The target is a gamma-glutamylcyclotransferase family protein from Holothuria leucospilota: MFMRSASGPFFIQSTHFFIMHRVFIYGSLKTNEMNSFHMADESHGKAVFIGKGRTSKKWPVIFVDYKEYTHFPAMIYQEGIGHQVEGEIWELDDKFLKWLDEFEGHPDLYCRKTMQITHEDNSKEETCYIYVFMKFTGNVSESSTFLRSYNSAECGRPYKVT

The starting design is a 93-residue minibinder: MRKIRLTKKEIQALFEEFFDLRYELVQFRRRGGSLRAMRRTLRELRRFMKKIEFLIENVASEAVAQAFRDLYAALVDMEAEIERLIREAERRQ

Structure prediction before any mutation:
Amino acid sequence: MFMRSASGPFFIQSTHFFIMHRVFIYGSLKTNEMNSFHMADESHGKAVFIGKGRTSKKWPVIFVDYKEYTHFPAMIYQEGIGHQVEGEIWELDDKFLKWLDEFEGHPDLYCRKTMQITHEDNSKEETCYIYVFMKFTGNVSESSTFLRSYNSAECGRPYKVT
Amino acid sequence: MRKIRLTKKEIQALFEEFFDLRYELVQFRRRGGSLRAMRRTLRELRRFMKKIEFLIENVASEAVAQAFRDLYAALVDMEAEIERLIREAERRQ
Repeated sequence: MFMRSASGPFFIQSTHFFIMHRVFIYGSLKTNEMNSFHMADESHGKAVFIGKGRTSKKWPVIFVDYKEYTHFPAMIYQEGIGHQVEGEIWELDDKFLKWLDEFEGHPDLYCRKTMQITHEDNSKEETCYIYVFMKFTGNVSESSTFLRSYNSAECGRPYKVT
Repeated sequence: MRKIRLTKKEIQALFEEFFDLRYELVQFRRRGGSLRAMRRTLRELRRFMKKIEFLIENVASEAVAQAFRDLYAALVDMEAEIERLIREAERRQ
């Protein structure tokens, strides 16, 4: 890496300095959900909405309770159960991804994983980061309800975080 | 023209107001509601729509303005739905 010296004009060469990450959001950070205002908070870094999509394979999303948080959506890392989960594809800079890791409690509460995501508008697949819940101790096969798309208004109990 | 800078708490409070209105509409859809209650919610919804529209035009952050445009699009759909529910209730009177 070579930095601009004091003897000449310096310009940031290349978009290579701006590593961007594709992240799939399926829970409360989705547009018009309770935590979506975080996606518009520029103090976290840069975040750009790319489009809607779904997981290319089936994954279980269930409601869980953990400590003081009740009835929040949690994807369990067990492929083949549930649905192709609907959500949003976002592009984040390194600063925002770091904030998101902290927000999600990575790696202990939610762990950042990669998944194939199918774009809604053109059916193309891409690899995105996704956050899966790590504190589930039950048998996910015994859950009676799997979410295709989290919508807090349709689930009968608003999600709130203090 | 001056631009408004909202605090995080102010932005969060606006989202909570939206969420409360959406919840009320869902309850009307699922369980019905009195004509008086639905008309009250429609007035509150329209007042909130005017507030959001003003903020879209005046907030300093484009990211915040875009989040509010997304809210506004949802509010337009909600207005149409509660108007439909009111018309149905009026036909039963």

The site is built mainly from two stretches of the target, T31 to E42 and N151 to R157, each part loop and part helix. Binder helix 1 spans both, laying I11, Q12 and F15 against target F37 and pairing R22 with target E33. Helix 3 runs alongside, reaching target T31, N32, A40 and E42. All structures and outcomes here are computed, and none comes from an assay. Each mutant is made from and compared with the reference, the best design so far.

The first replacement is V64L, in helix 3, where the valine grazes target A40. The mutant is predicted to bind better and becomes the reference. Leucine makes the same light contact, so the interface offers no clear explanation; its greater helix propensity may help.

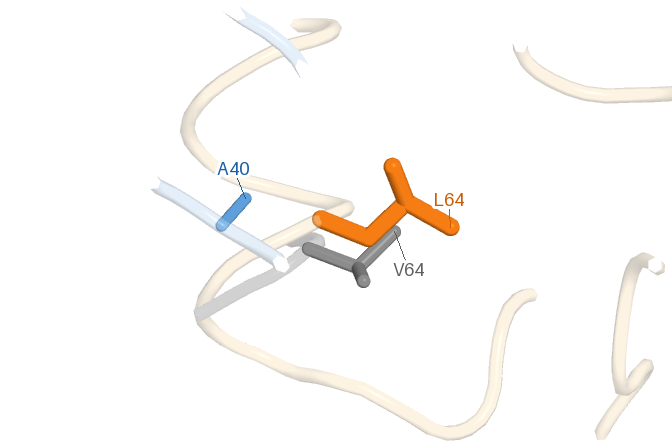
V64L beside target A40, with the old side chain gray, the new one orange and target residues blue. Dashes in these pictures mark polar contacts in a single prediction; only those that persist from model to model count as bonds in the text.

The next mutant combines D20E, R22V, L64W and D70A. Binder D20 rests on target Y159, R22 engages E33, S152 and A153, L64 brushes A40, and D70 meets T31 and N32. It is predicted to bind far worse, with no reliable binding mode. Losing the arginine's polar contacts is a plausible cause, though the replacements cannot be separated.

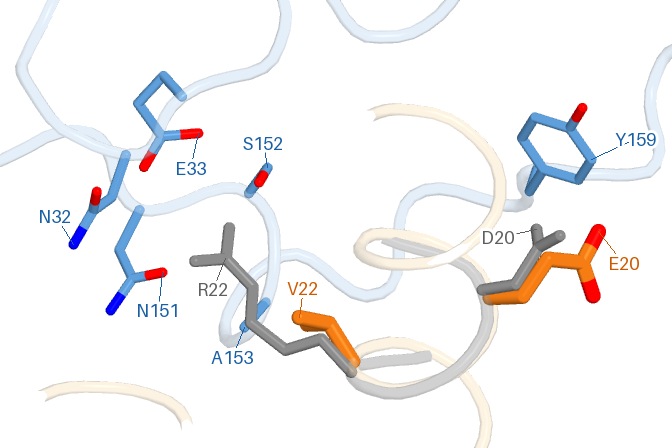
R22V and D20E on the reference pose, with target N32, E33, N151 to A153 and Y159.

K8P, D20N, A67E and D70S come together. Binder K8 bonds to target D41 and S43, A67 lies near N32 and A40, and the aspartates sit as before. The set is computed to be strongly unfavorable, leaving the binder's placement uncertain. Proline may disturb helix 1, and glutamate may crowd the space around position 67.

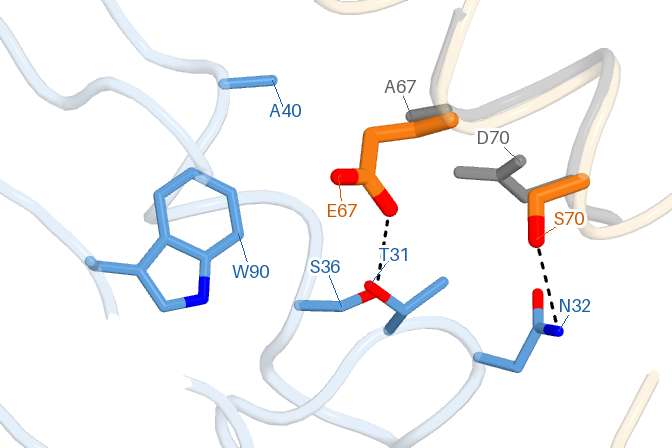
A67E and D70S with target T31, N32, S36, A40 and W90.

F15V and R30H alter the ring lying on target F37 and the arginine hydrogen-bonded to the backbone of target E154. This pair is predicted to bind much worse, and no dependable complex emerges. Valine probably cannot cover the surface that phenylalanine did, although histidine's shorter reach could also matter.

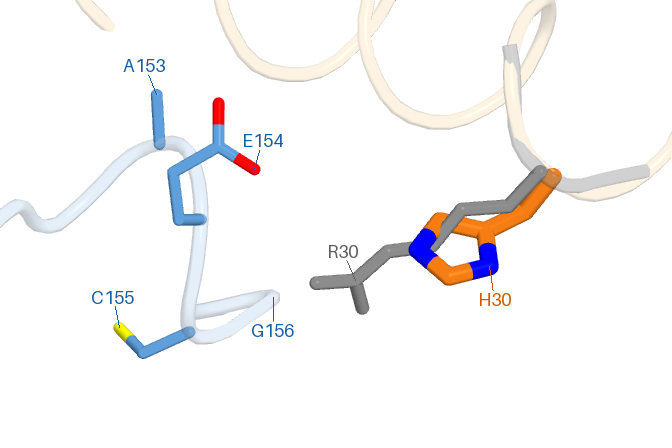
R30H on the reference pose, beside target A153 to G156.

Next are E16Q, R29E, S61L and D70E. Binder E16, R29 and S61 make glancing contact with target M34, E154 and the A40/E42 pair respectively, while D70 sits against T31 and N32. Predicted binding is far worse, with no settled orientation. Lengthening the closely held D70 side chain might be responsible, but that change is not isolated.

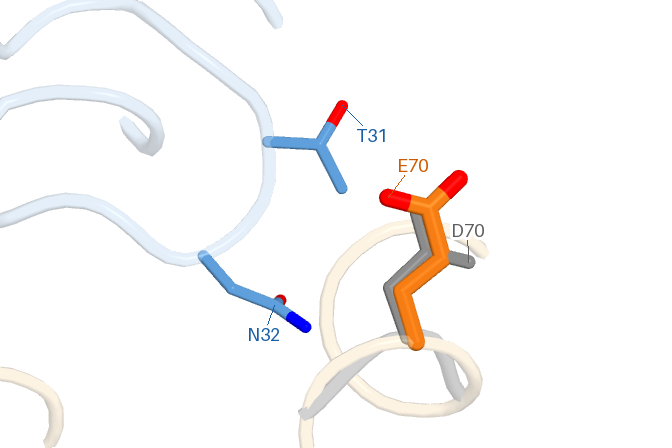
D70E on the reference pose, with target T31 and N32.

F19M and R30K both fall in helix 1, where F19 covers target E33 and M34 and R30 bonds to the E154 backbone. The mutant is predicted to bind far better, and both replacements are kept. Methionine retains the ring's partners and also reaches target R157, while lysine keeps the hydrogen bond and adds a salt bridge to E154. The flexible hydrophobic chain, the better-placed charge or both could account for the gain.

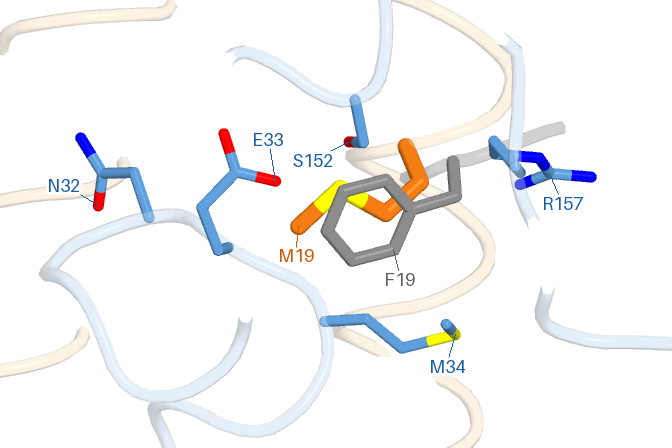
F19M among target N32, E33, M34, S152 and R157.

F15W, E16L, R22G and Y23K rework the middle of helix 1. Binder F15 lies on target F37, R22 links N32 and E33 to S152 and A153, and E16 and Y23 skim R157 and A153 respectively. The combination is computed to be highly unfavorable and cannot be placed reliably. Glycine removes the arginine's side chain and probably loosens the helix, while tryptophan may be too bulky.

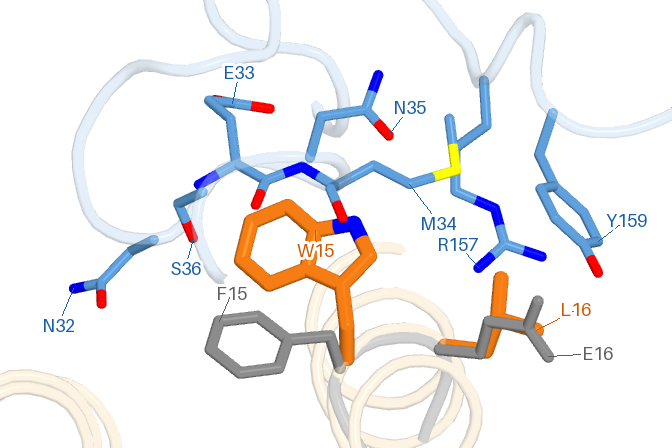
F15W and E16L on the reference pose, with target N32 to S36, R157 and Y159.

L25S changes a helix 1 leucine that has no persistent contact with the target. It is predicted to bind better and joins the reference. Serine finds no steady partner either, so the contacts do not explain the gain.

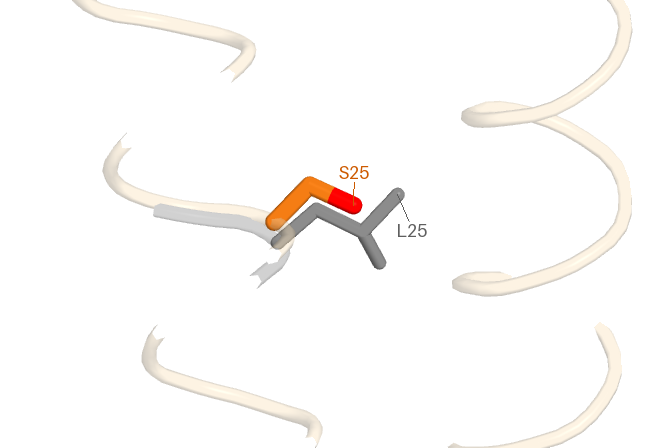
L25S, with no target residue near enough to draw.

L64Y puts an aromatic ring where leucine brushes target A40. Predicted binding is about the same, and leucine stays. Tyrosine does lie against target A40 and D41, suggesting that extra contact at this edge is worth little.

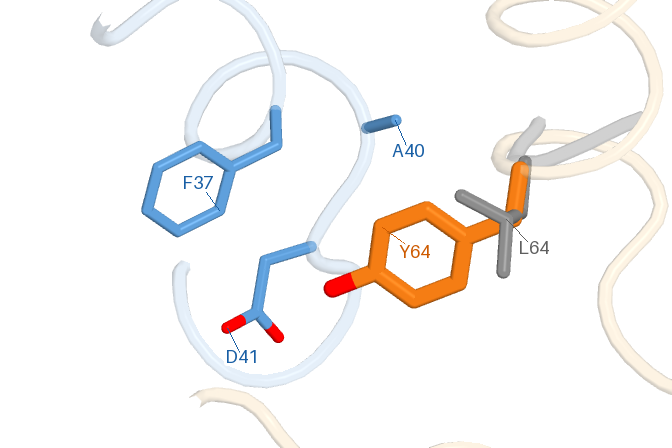
L64Y with target F37, A40 and D41.

A67V enlarges another helix 3 residue that just reaches target A40. The replacement is computed to be neutral and is not kept. Valine's contact is equally light; elsewhere, binder F15 spreads onto target N32, E33 and M34 while A63 leaves E42, shifts that may offset each other.

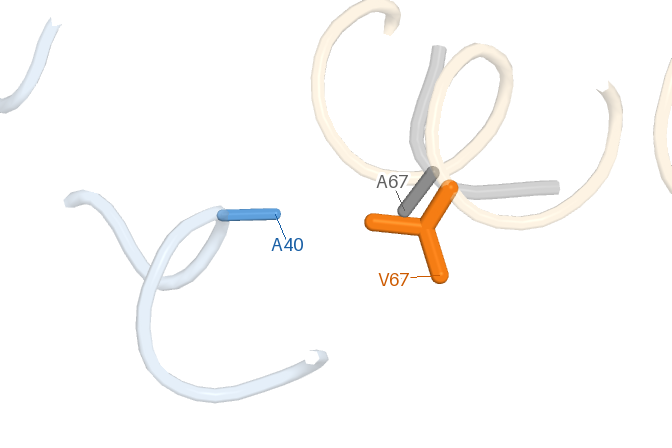
A67V beside target A40.

Q12I replaces the glutamine lying across target M34 and F37. This mutant is predicted to bind far worse, without a trustworthy docked arrangement. Isoleucine branches close to the backbone and may fit poorly where a longer, flexible side chain lay.

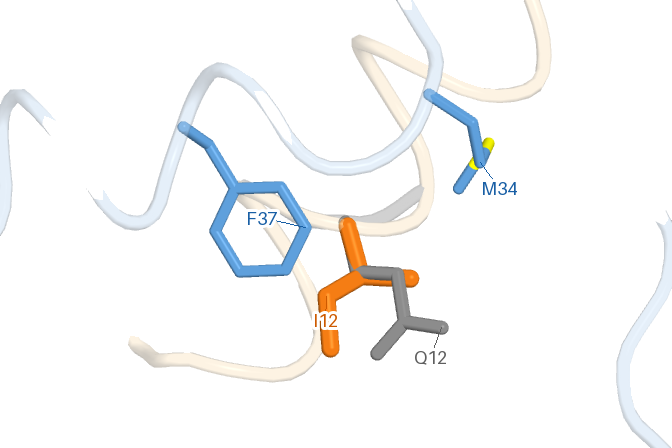
Q12I on the reference pose, with target M34 and F37.

Q12E revisits that position, together with L64M, A67V and L71N. Binder L64 and A67 graze target A40, and L71 rests against N32. The set is computed to be favorable and becomes the reference. E12 keeps target F37 but loses M34, M64 now reaches F37, V67 stays near A40, and N71 hydrogen-bonds to N32. Binder E16 also gains a salt bridge to target R157, and R22 a hydrogen bond to N151. Giving polar N32 a polar partner is an attractive explanation, but no single replacement can take the credit.

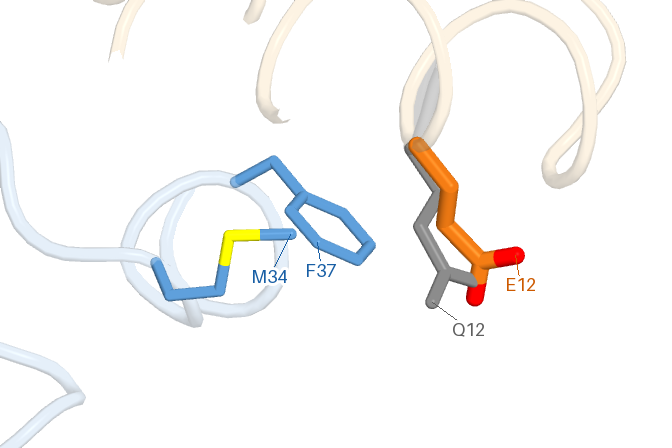
Q12E with target M34 and F37.

E12M exchanges the glutamate on target F37 for an uncharged chain of similar length. Predicted binding is essentially unchanged, so glutamate remains. Methionine also lies on F37, now joined by binder K8, which suggests that shape matters more than charge at position 12.

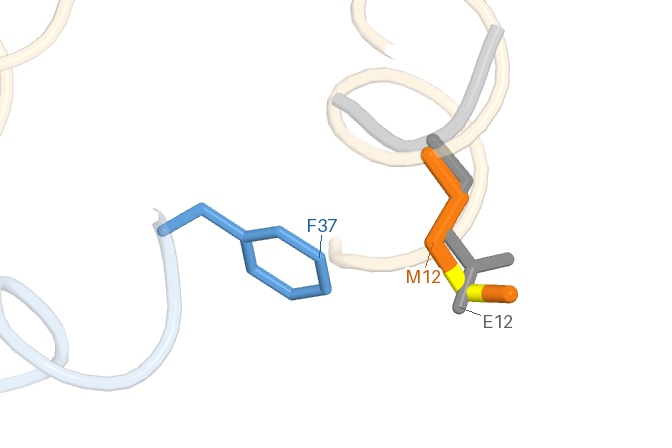
E12M against target F37.

R22D reverses the charge of the residue that pairs with target E33, hydrogen-bonds to N151, S152 and the N32 backbone, and leans on A153. The mutant is predicted to bind far worse, and its position on the target is unresolved. Aspartate is probably too short to bridge the two stretches of the site and would be expected to repel E33.

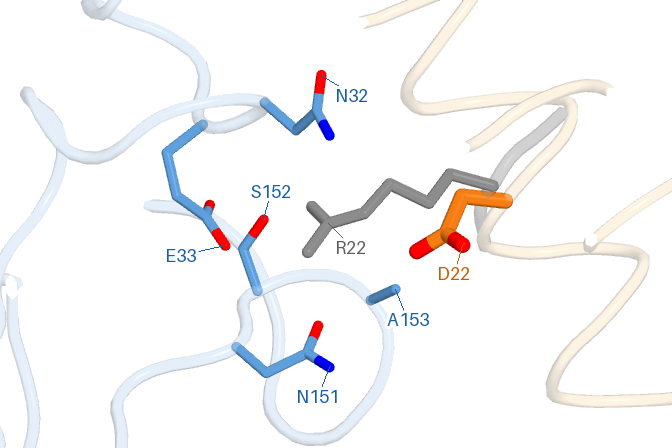
R22D on the reference pose, with target N32, E33 and N151 to A153.

F18L trims the ring that rests on target N32. It is computed to be unfavorable. Leucine makes no lasting contact, and the salt bridges from binder E16 to target R157 and from R22 to E33 disappear, despite some new packing nearby. The ring may help seat helix 1 so that those pairs can form.

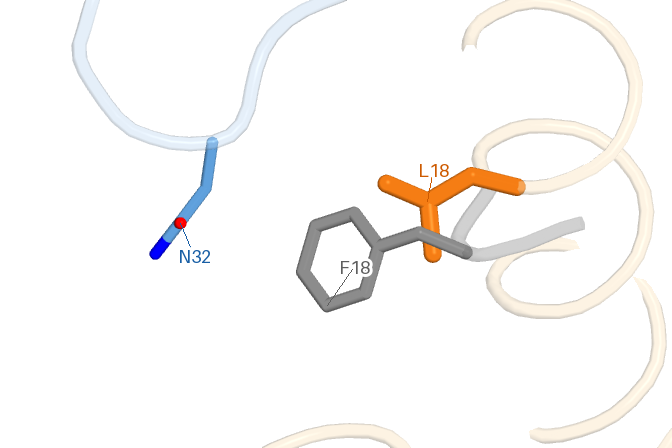
F18L beside target N32.

K8E, F18M, V26I and A63L are made together. Binder K8 skims target H38, F18 meets N32, V26 covers A153 and E154, and A63 sits on A40. The result is predicted to bind much worse. E8 contacts target F37 and H38 but approaches the like-charged D41, M18 loses N32, I26 keeps only A153, and L63 shifts to E42. The binder's E16 and R22 salt bridges vanish again, so repulsion may be compounding the loss of the ring.

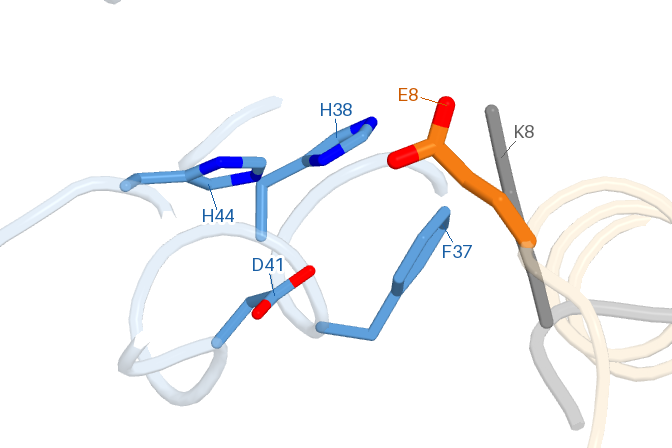
K8E with target F37, H38, D41 and H44.

R29E reverses a charge paired with target E154. The mutant is predicted to bind about as well, and the reference keeps its arginine. Glutamate has no steady target contact, so this salt bridge appears dispensable, perhaps because binder K30 still holds E154.

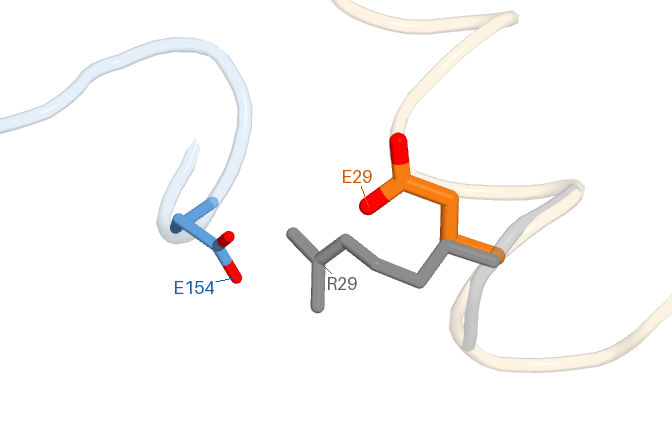
R29E near target E154.

F15T, D20Q, R22L and S61M are combined. Binder F15 covers target M34 and F37, D20 pairs with R157, R22 holds its network around E33, and the loop residue S61 brushes A40. The set is computed to be strongly unfavorable, with no credible bound arrangement. Removing both the ring and the central arginine is the likely cause.

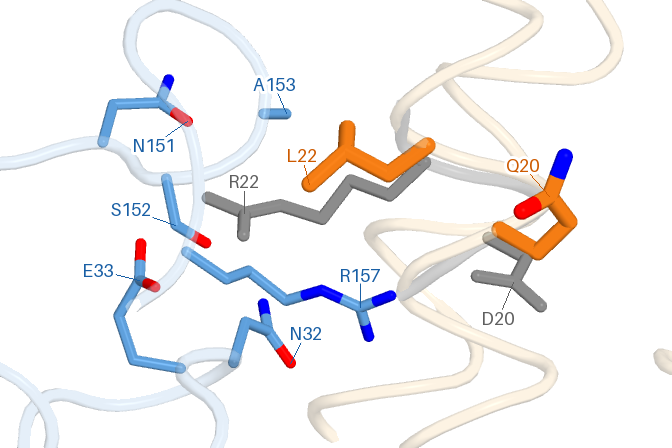
R22L and D20Q on the reference pose, with target N32, E33, N151 to A153 and R157.

The best design carries Q12E, F19M, L25S, R30K, V64M, A67V and L71N. Its interface is modelled with confidence, and it is predicted to bind far better than the start: MRKIRLTKKEIEALFEEFMDLRYESVQFRKRGGSLRAMRRTLRELRRFMKKIEFLIENVASEAMAQVFRDNYAALVDMEAEIERLIREAERRQ

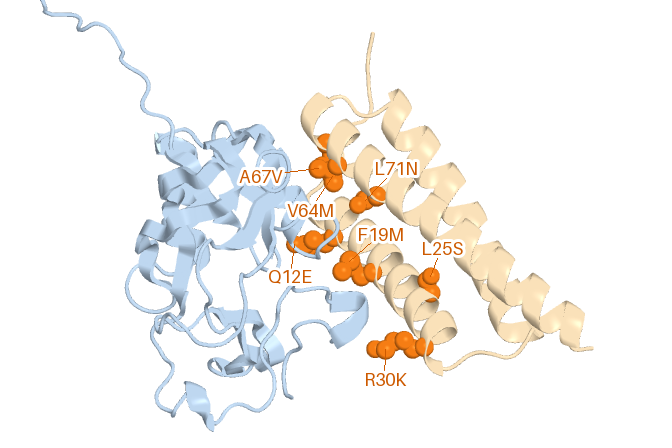
The final complex, with the target pale blue, the binder pale orange and side chains that differ from the start as orange spheres.

For this target, the predictions favor a helix that ties the two stretches of the site together through an arginine at binder position 22, supported by phenylalanine at 18 against target N32. Around target F37 they favor a flexible side chain at 12 (glutamine, glutamate or methionine), with I11, F15 and M64 completing the patch. Methionine at 19 and lysine at 30, facing target M34 and E154 respectively, are favored as a pair, and asparagine at 71, facing N32, as part of a larger set. Acidic residues at 16 and 20 complement target R157, while positions 29, 64 and 67 allow some latitude.

The predictions argue against aspartate at 22, isoleucine at 12 and removing the ring at 18. They also suggest keeping binder F15 and D70 and avoiding an acid at 8 beside target D41, though that evidence comes only from mutants with several replacements.